Side-chain choices in a minibinder against a Knr4/Smi1-like protein

The starting design was a helical minibinder of 66 residues that sat with its first two helices against a Knr4/Smi1-like domain-containing protein from Bacillales.

Target sequence: MNQKEMSEFIQFNSEINDFTGGVSDEIIKEVEKALKVKFPDSYIWFLENYGSGGLFGVDILGCGKSATPSVVTNTERFRNIGLPTQYVVVENCEEFVYCLDTENLIDAECVVVSWDRIDGYSGKRADNFYEFLTNRLLDAKENWDEDF

Starting design: ETVEEKIERVLAKAERLYRAATEGGGTVAGRQAFRRKVQQLRLFARKNPDSLDERRREQFIAERVQ

Computed backbone of the complex, before any changes:
Amino acid sequence: MNQKEMSEFIQFNSEINDFTGGVSDEIIKEVEKALKVKFPDSYIWFLENYGSGGLFGVDILGCGKSATPSVVTNTERFRNIGLPTQYVVVENCEEFVYCLDTENLIDAECVVVSWDRIDGYSGKRADNFYEFLTNRLLDAKENWDEDF
Amino acid sequence: ETVEEKIERVLAKAERLYRAATEGGGTVAGRQAFRRKVQQLRLFARKNPDSLDERRREQFIAERVQ
Repeated sequence: MNQKEMSEFIQFNSEINDFTGGVSDEIIKEVEKALKVKFPDSYIWFLENYGSGGLFGVDILGCGKSATPSVVTNTERFRNIGLPTQYVVVENCEEFVYCLDTENLIDAECVVVSWDRIDGYSGKRADNFYEFLTNRLLDAKENWDEDF
Repeated sequence: ETVEEKIERVLAKAERLYRAATEGGGTVAGRQAFRRKVQQLRLFARKNPDSLDERRREQFIAERVQ
């Protein structure tokens, strides 16, 4: 999905508490500084428009109502147990996490990878955060509709 | 299908995913599929707070997610 299609998909499927709400560029820069990384444009777009949250069991870390942004708390926690310092945790699936690999942004984007404490890096999931979020939401919707 | 019947059916599916993820050595894909189903079970529970199955779901997850 492109940005317009994703916005429409989210609007159609979301309820009032599914997302915490967008945050300012100033807050995003503070988060980048706290994590010592540069975010890709696609993730910045998500933070600006939605903050944190998701649909169908997908829960994207970001900037919510808490004093400390969930993306900071989760990324720092996983860094303490071996997560590479250039990785930013954008979804915590408990046994494994999905991460932005921010080492070298190309065209203001970076790959999304899977990581867990037992096996470490466990595969590329997408070429950028837009693709990741599209695939994640569509797959989760399909599984949700099948079961619920 | 009632909410309770739906929960029972999905718990049975989650149990099959758990067994596939832990028996025979398991796979990364299998473990990830189980955890994604756990995420959806938690969401469904939040949307159905009056369900009598909350205790059963929480026990299922607690026994299988460390």

Every structure and outcome here came from a computer prediction of the interface, and none was measured in a laboratory.

Helix 1 of the binder ran beside the target's acidic C-terminal end, formed by Glu146, Asp147 and Phe148. Helix 2 stretched from the target's Glu94, Glu95 and Phe96 loop, past its Phe56 and Gly57, to its Trp144. This design served as the first running best.

The first variant, Val10Glu in helix 1, was a large predicted loss. Valine had rested against the target's Asp147 and Phe148, whereas with glutamate the binder could not be placed reliably. A negative charge was probably unwelcome so near the aspartate.

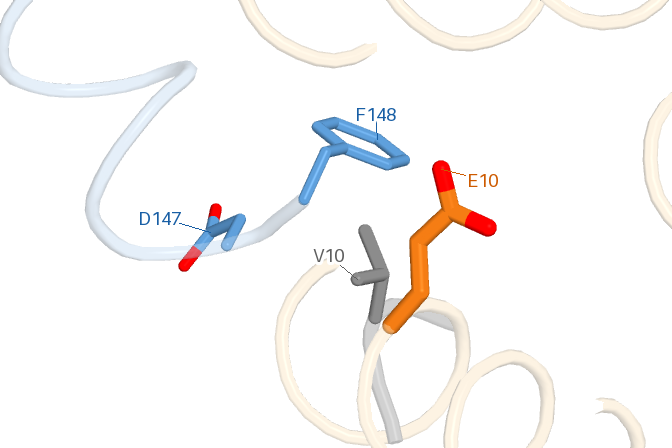
Val10Glu laid onto the earlier pose, with the old side chain gray, the new one orange and target Asp147 and Phe148 blue. The close-ups each come from a single predicted structure, whose polar contacts are dashed; the text goes by what most predictions agree on, which may be fewer bonds.

Lys6Glu, one turn earlier, was far inferior by the score. Lysine had lain against target Phe148 and hydrogen-bonded to its backbone. The variant adopted a different pose, with the glutamate near the like-charged target Glu95, suggesting that the charge reversal disfavored the original placement.

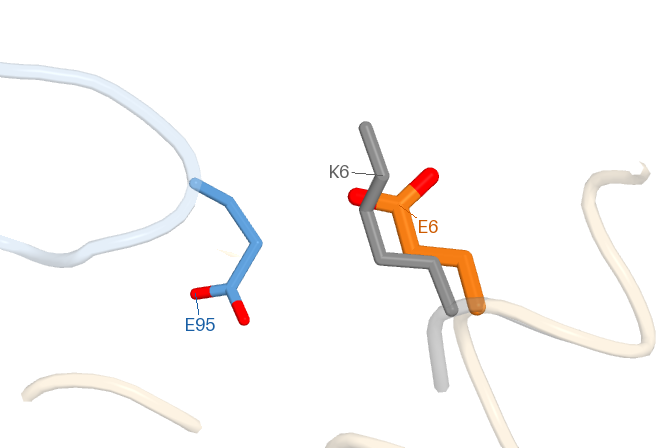
Lys6Glu with target Glu95, the old binder laid onto the new pose.

Lys6Ala left the score essentially unchanged. Alanine gave up the contacts with target Phe148, while binder Arg9 gained a salt bridge to target Asp147. The trouble with glutamate therefore seemed to lie in the added acid more than in the missing lysine.

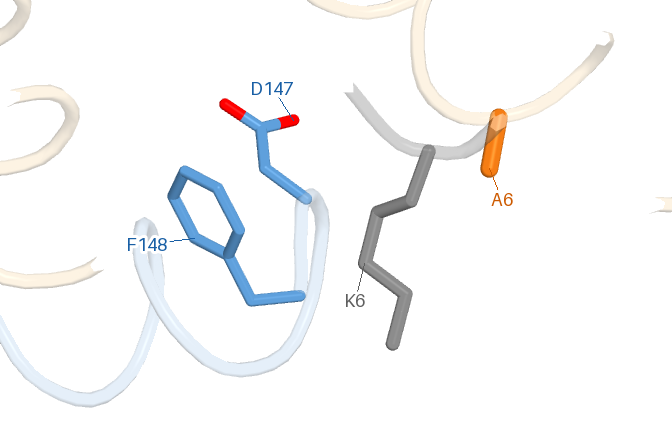
Lys6Ala beside target Asp147 and Phe148.

Gln39Tyr and Gln40Met, made together in helix 2, brought a large predicted loss. Binder Gln39 had hydrogen-bonded to target Glu91 and Arg136, and binder Gln40 to the backbone of target Phe56 and Ala140. No dependable pose emerged for the variant. Losing those bonds was a plausible cause, though neither mutation could be blamed individually.

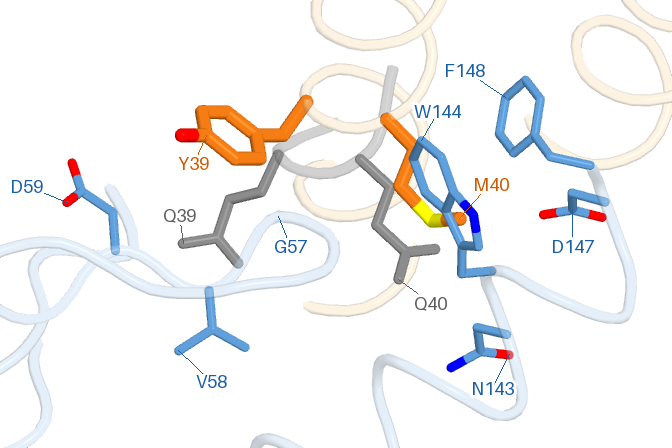
Gln39Tyr and Gln40Met among target residues including Gly57, Asn143 and Trp144.

With Val10Ala, the design scored about level with the running best, which remained the start. Alanine still touched target Asp147 and Phe148, and binder Arg9 now leaned on that aspartate too. A smaller side chain apparently sufficed here.

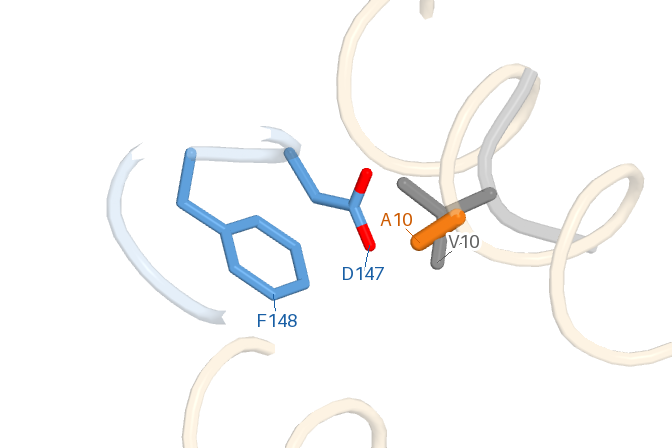
Val10Ala next to target Asp147 and Phe148.

Arg36Ile in helix 2 and Arg57Tyr in helix 3 together gave a predicted gain, and both were carried into the new running best. Binder Arg36 had pressed against the similarly charged target Arg136, whereas isoleucine settled on target Gly57. Binder Val28 also reached target Phe96, although binder Arg35 lost its salt bridge to target Glu95. Position 57 made no lasting contact before or after. Relief of charge repulsion was a reasonable explanation, but neither mutation was tested alone.

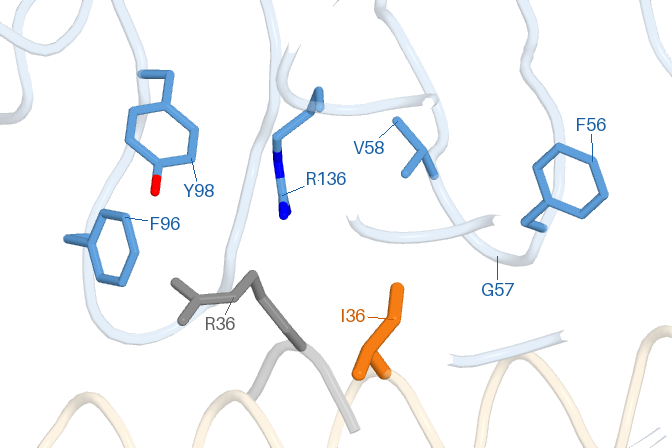
Arg36Ile among target residues including Gly57, Phe96 and Arg136.

Ile36Val was far inferior by the score to this new running best. Valine only grazed target Arg136, where isoleucine had reached target Gly57, and binder Gln32 and Arg35 lost contacts with target Cys93. Being uncharged was apparently not enough, and the extra carbon of isoleucine may have been needed to fill the space.

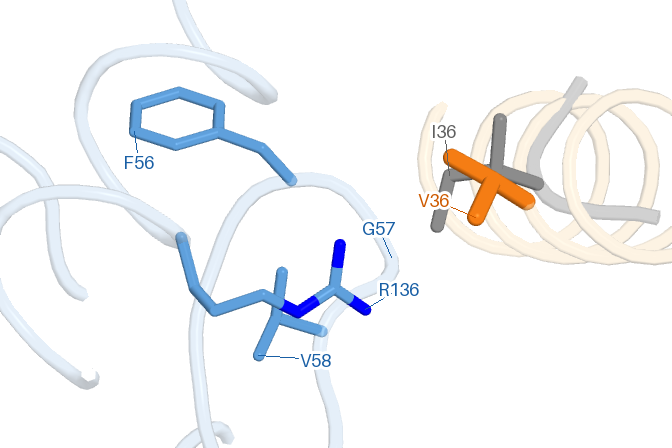
Ile36Val with target Phe56, Gly57, Val58 and Arg136.

Pairing Gln40Trp with Lys47His in helix 2 produced a large predicted loss. The pair removed both the glutamine that bonded to the target backbone and the lysine that formed a salt bridge with target Glu15, and the binder's placement became uncertain. Tryptophan may have been too bulky, but its effect could not be separated from that of histidine.

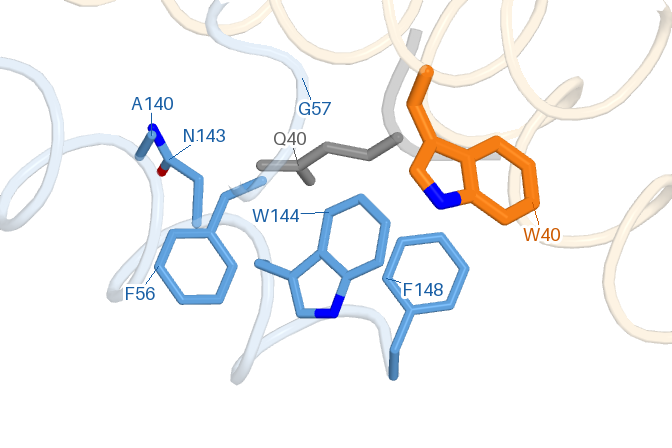
Gln40Trp among target residues including Phe56, Ala140 and Trp144.

Gln40Asn alone was also far inferior by the score. Asparagine stayed against target Trp144 but made neither backbone hydrogen bond to target Phe56 and Ala140, and binder Lys13 lost its salt bridge to target Glu146. The same amide on a shorter arm probably could not span the gap.

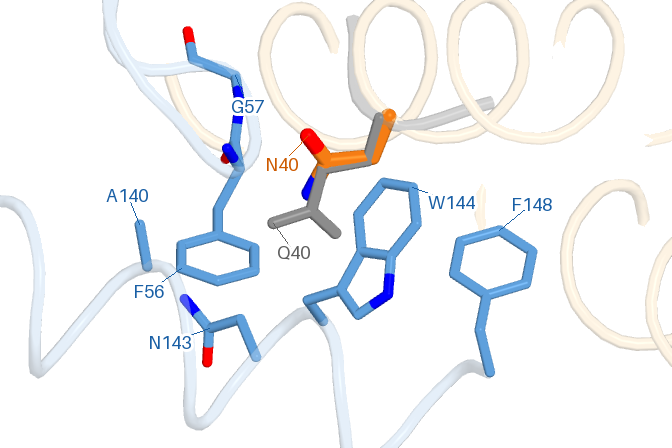
Gln40Asn with target residues including Phe56, Ala140 and Trp144.

Combining Lys6Ala and Val10Ala led to a large predicted loss. Both alanines touched the target's C-terminal end, but the pose shifted and binder Lys13 lost its hold on target Asp147. Each mutation had been tolerated singly in the starting design. Helix 1 perhaps could spare one side chain but not both, although the background had also changed.

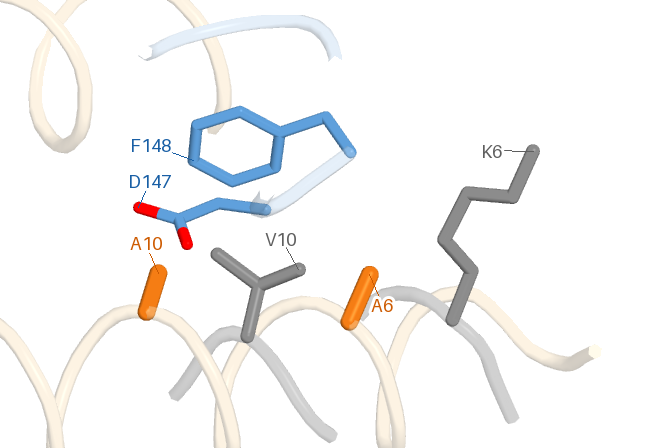
Lys6Ala and Val10Ala beside target Asp147 and Phe148.

Arg35Leu in helix 2 made no appreciable difference to the score and was not kept. Arginine had hydrogen-bonded to the backbone of target Asn92, but lay near the positive target Arg136. Leucine rested on target Glu95 and Phe96 instead, and binder Gln39 regained a hydrogen bond to target Glu91. The changes seemed to cancel.

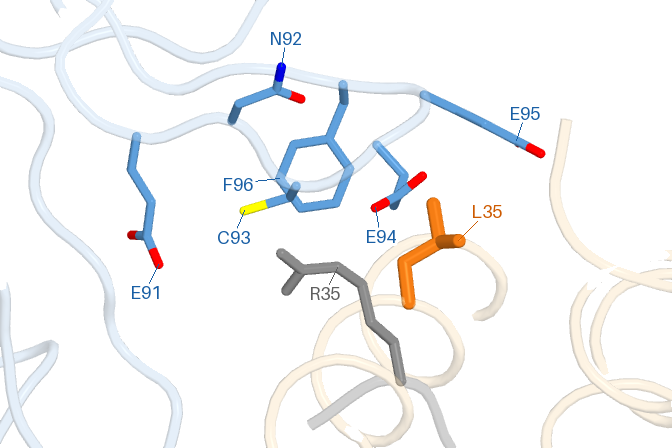
Arg35Leu along the target stretch from Glu91 to Phe96.

Val10Thr was superior by the score and became part of the running best. Threonine kept valine's contact with target Asp147 and added a hydrogen bond to its backbone, while letting go of target Phe148. Binder Arg9 moved its hydrogen bond to the backbone of target Glu146, and binder Arg31 gained a salt bridge to target Asp119. A hydroxyl on a valine-sized side chain likely suited this polar edge.

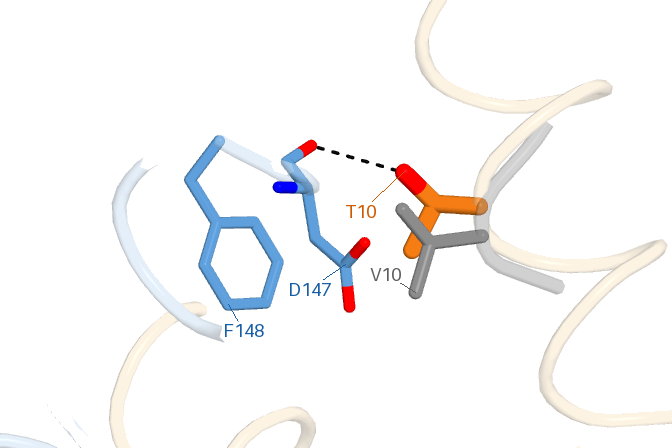
Val10Thr with target Asp147 and Phe148, the old binder laid onto the new pose.

Leu43Ala in helix 2 yielded a predicted gain and was carried forward as well. Leucine had touched target Phe56, Gly57 and Trp144. Alanine touched only the tryptophan, against which binder Lys47 now also lay. The smaller residue may have let the helix seat more comfortably, but the contacts alone did not explain the gain.

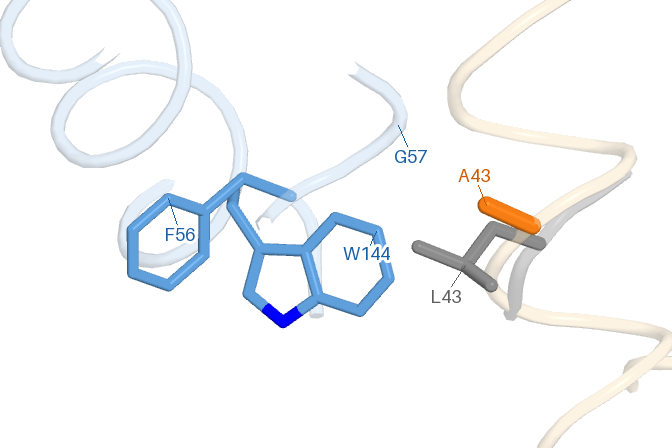
Leu43Ala near target Phe56, Gly57 and Trp144.

Lys6Arg roughly tied with the running best, so lysine stayed. Arginine lay against target Asp147 and Phe148 as lysine had, but lacked the backbone hydrogen bond to the latter. That bond again appeared dispensable.

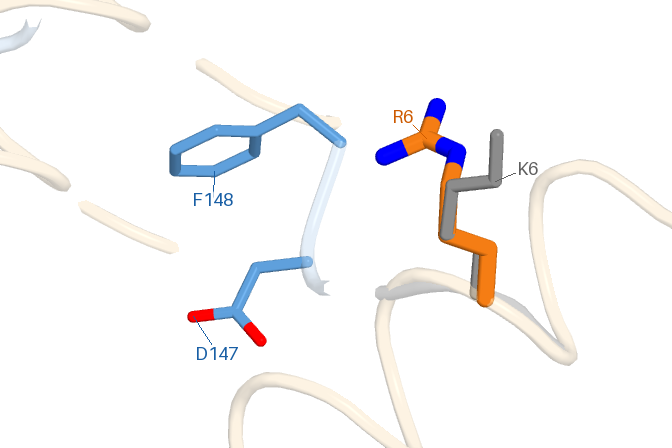
Lys6Arg alongside target Asp147 and Phe148.

The variant carrying Lys6Gln and Phe44Leu was far inferior by the score. In helix 2, binder Phe44 had spanned target Trp144 and Phe148, whereas leucine reached only the tryptophan. Glutamine at position 6 touched only target Phe148. The pose shifted, and binder Thr10 came away from target Asp147. Weakening the aromatic cluster may have contributed, although the two mutations were not separated.

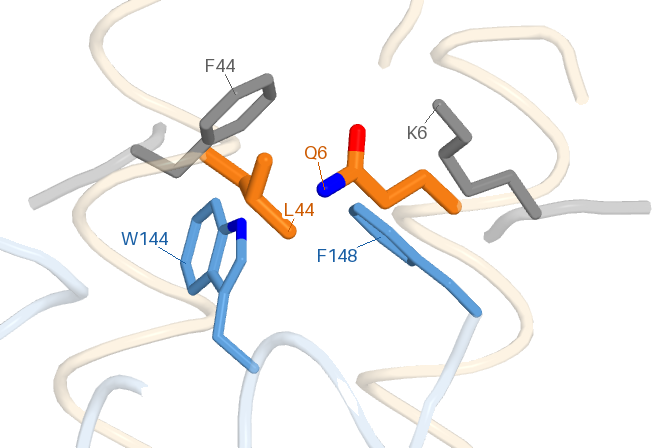
Lys6Gln and Phe44Leu with target Trp144 and Phe148, the old binder laid onto the new pose.

Val38Lys with Gln39Ile, both in helix 2, resulted in a large predicted loss. Lysine formed a salt bridge with target Glu94, which valine had scarcely reached. Isoleucine lay on target Cys93 and Glu94 but could not replace glutamine's hydrogen bonds to target Glu91 and Arg136, and binder Arg35 lost its salt bridge to target Glu95. The new ion pair presumably did not make up for the disrupted polar network.

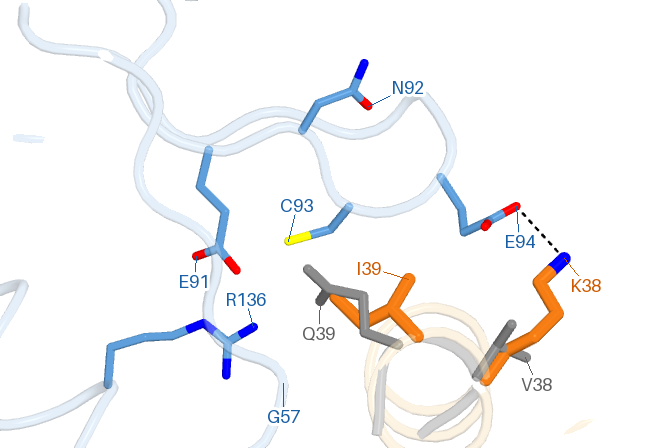
Val38Lys and Gln39Ile among target residues including Glu91, Glu94 and Arg136.

Arg35Leu, repeated on the current running best, was this time inferior by the score. Here arginine had formed salt bridges with target Glu94 and Glu95. Leucine kept only the packing against target Glu95 and Phe96, and binder Thr10 lost its hydrogen bond to the target backbone. The same mutation probably cost more because the arginine was now better placed.

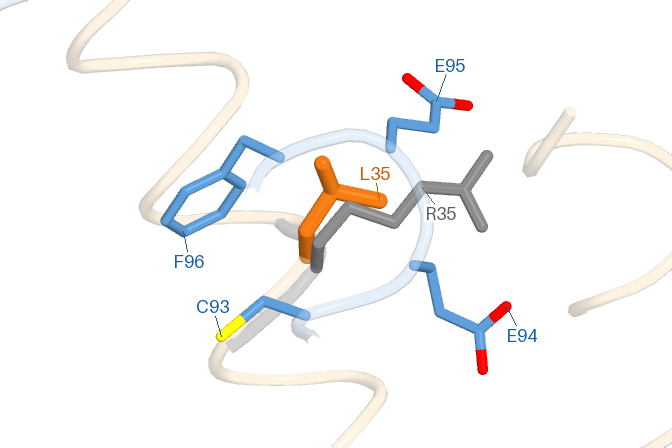
Arg35Leu with target Cys93, Glu94, Glu95 and Phe96.

The best design overall carried Val10Thr, Arg36Ile, Leu43Ala and Arg57Tyr. It represented a large predicted gain over the start, and its interface was modelled with confidence. In that model, binder Ile36 rested on target Phe96, and binder Tyr57 reached target Phe148.

Final design: ETVEEKIERTLAKAERLYRAATEGGGTVAGRQAFRIKVQQLRAFARKNPDSLDERRYEQFIAERVQ

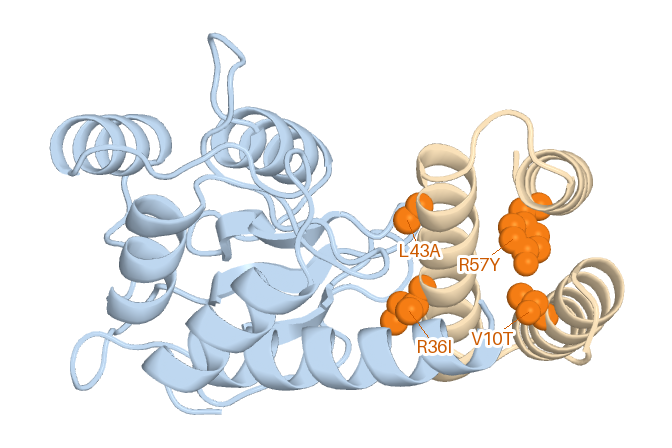
The final complex, with the target pale blue, the binder pale orange and the side chains that differ from the start as orange spheres.

Taken together, the predictions favored a binder whose second helix carried most of the interface. At its center, they favored glutamines at positions 39 and 40, the first bonding to target Glu91 and Arg136 and the second long enough to reach the target backbone. Around these, the best design had isoleucine at 36, a small alanine at 43, and phenylalanine at 44 against target Trp144 and Phe148, although the evidence for 39 and 44 came only from paired mutations. Positive binder residues, including Lys13, Arg35 and Lys47, met the surrounding target acids, and threonine did best at position 10.

The predictions disfavored acids at binder positions 6 and 10, alanine at both at once, shorter side chains at 36 or 40, and leucine at 35 where arginine had engaged the target's acidic loop.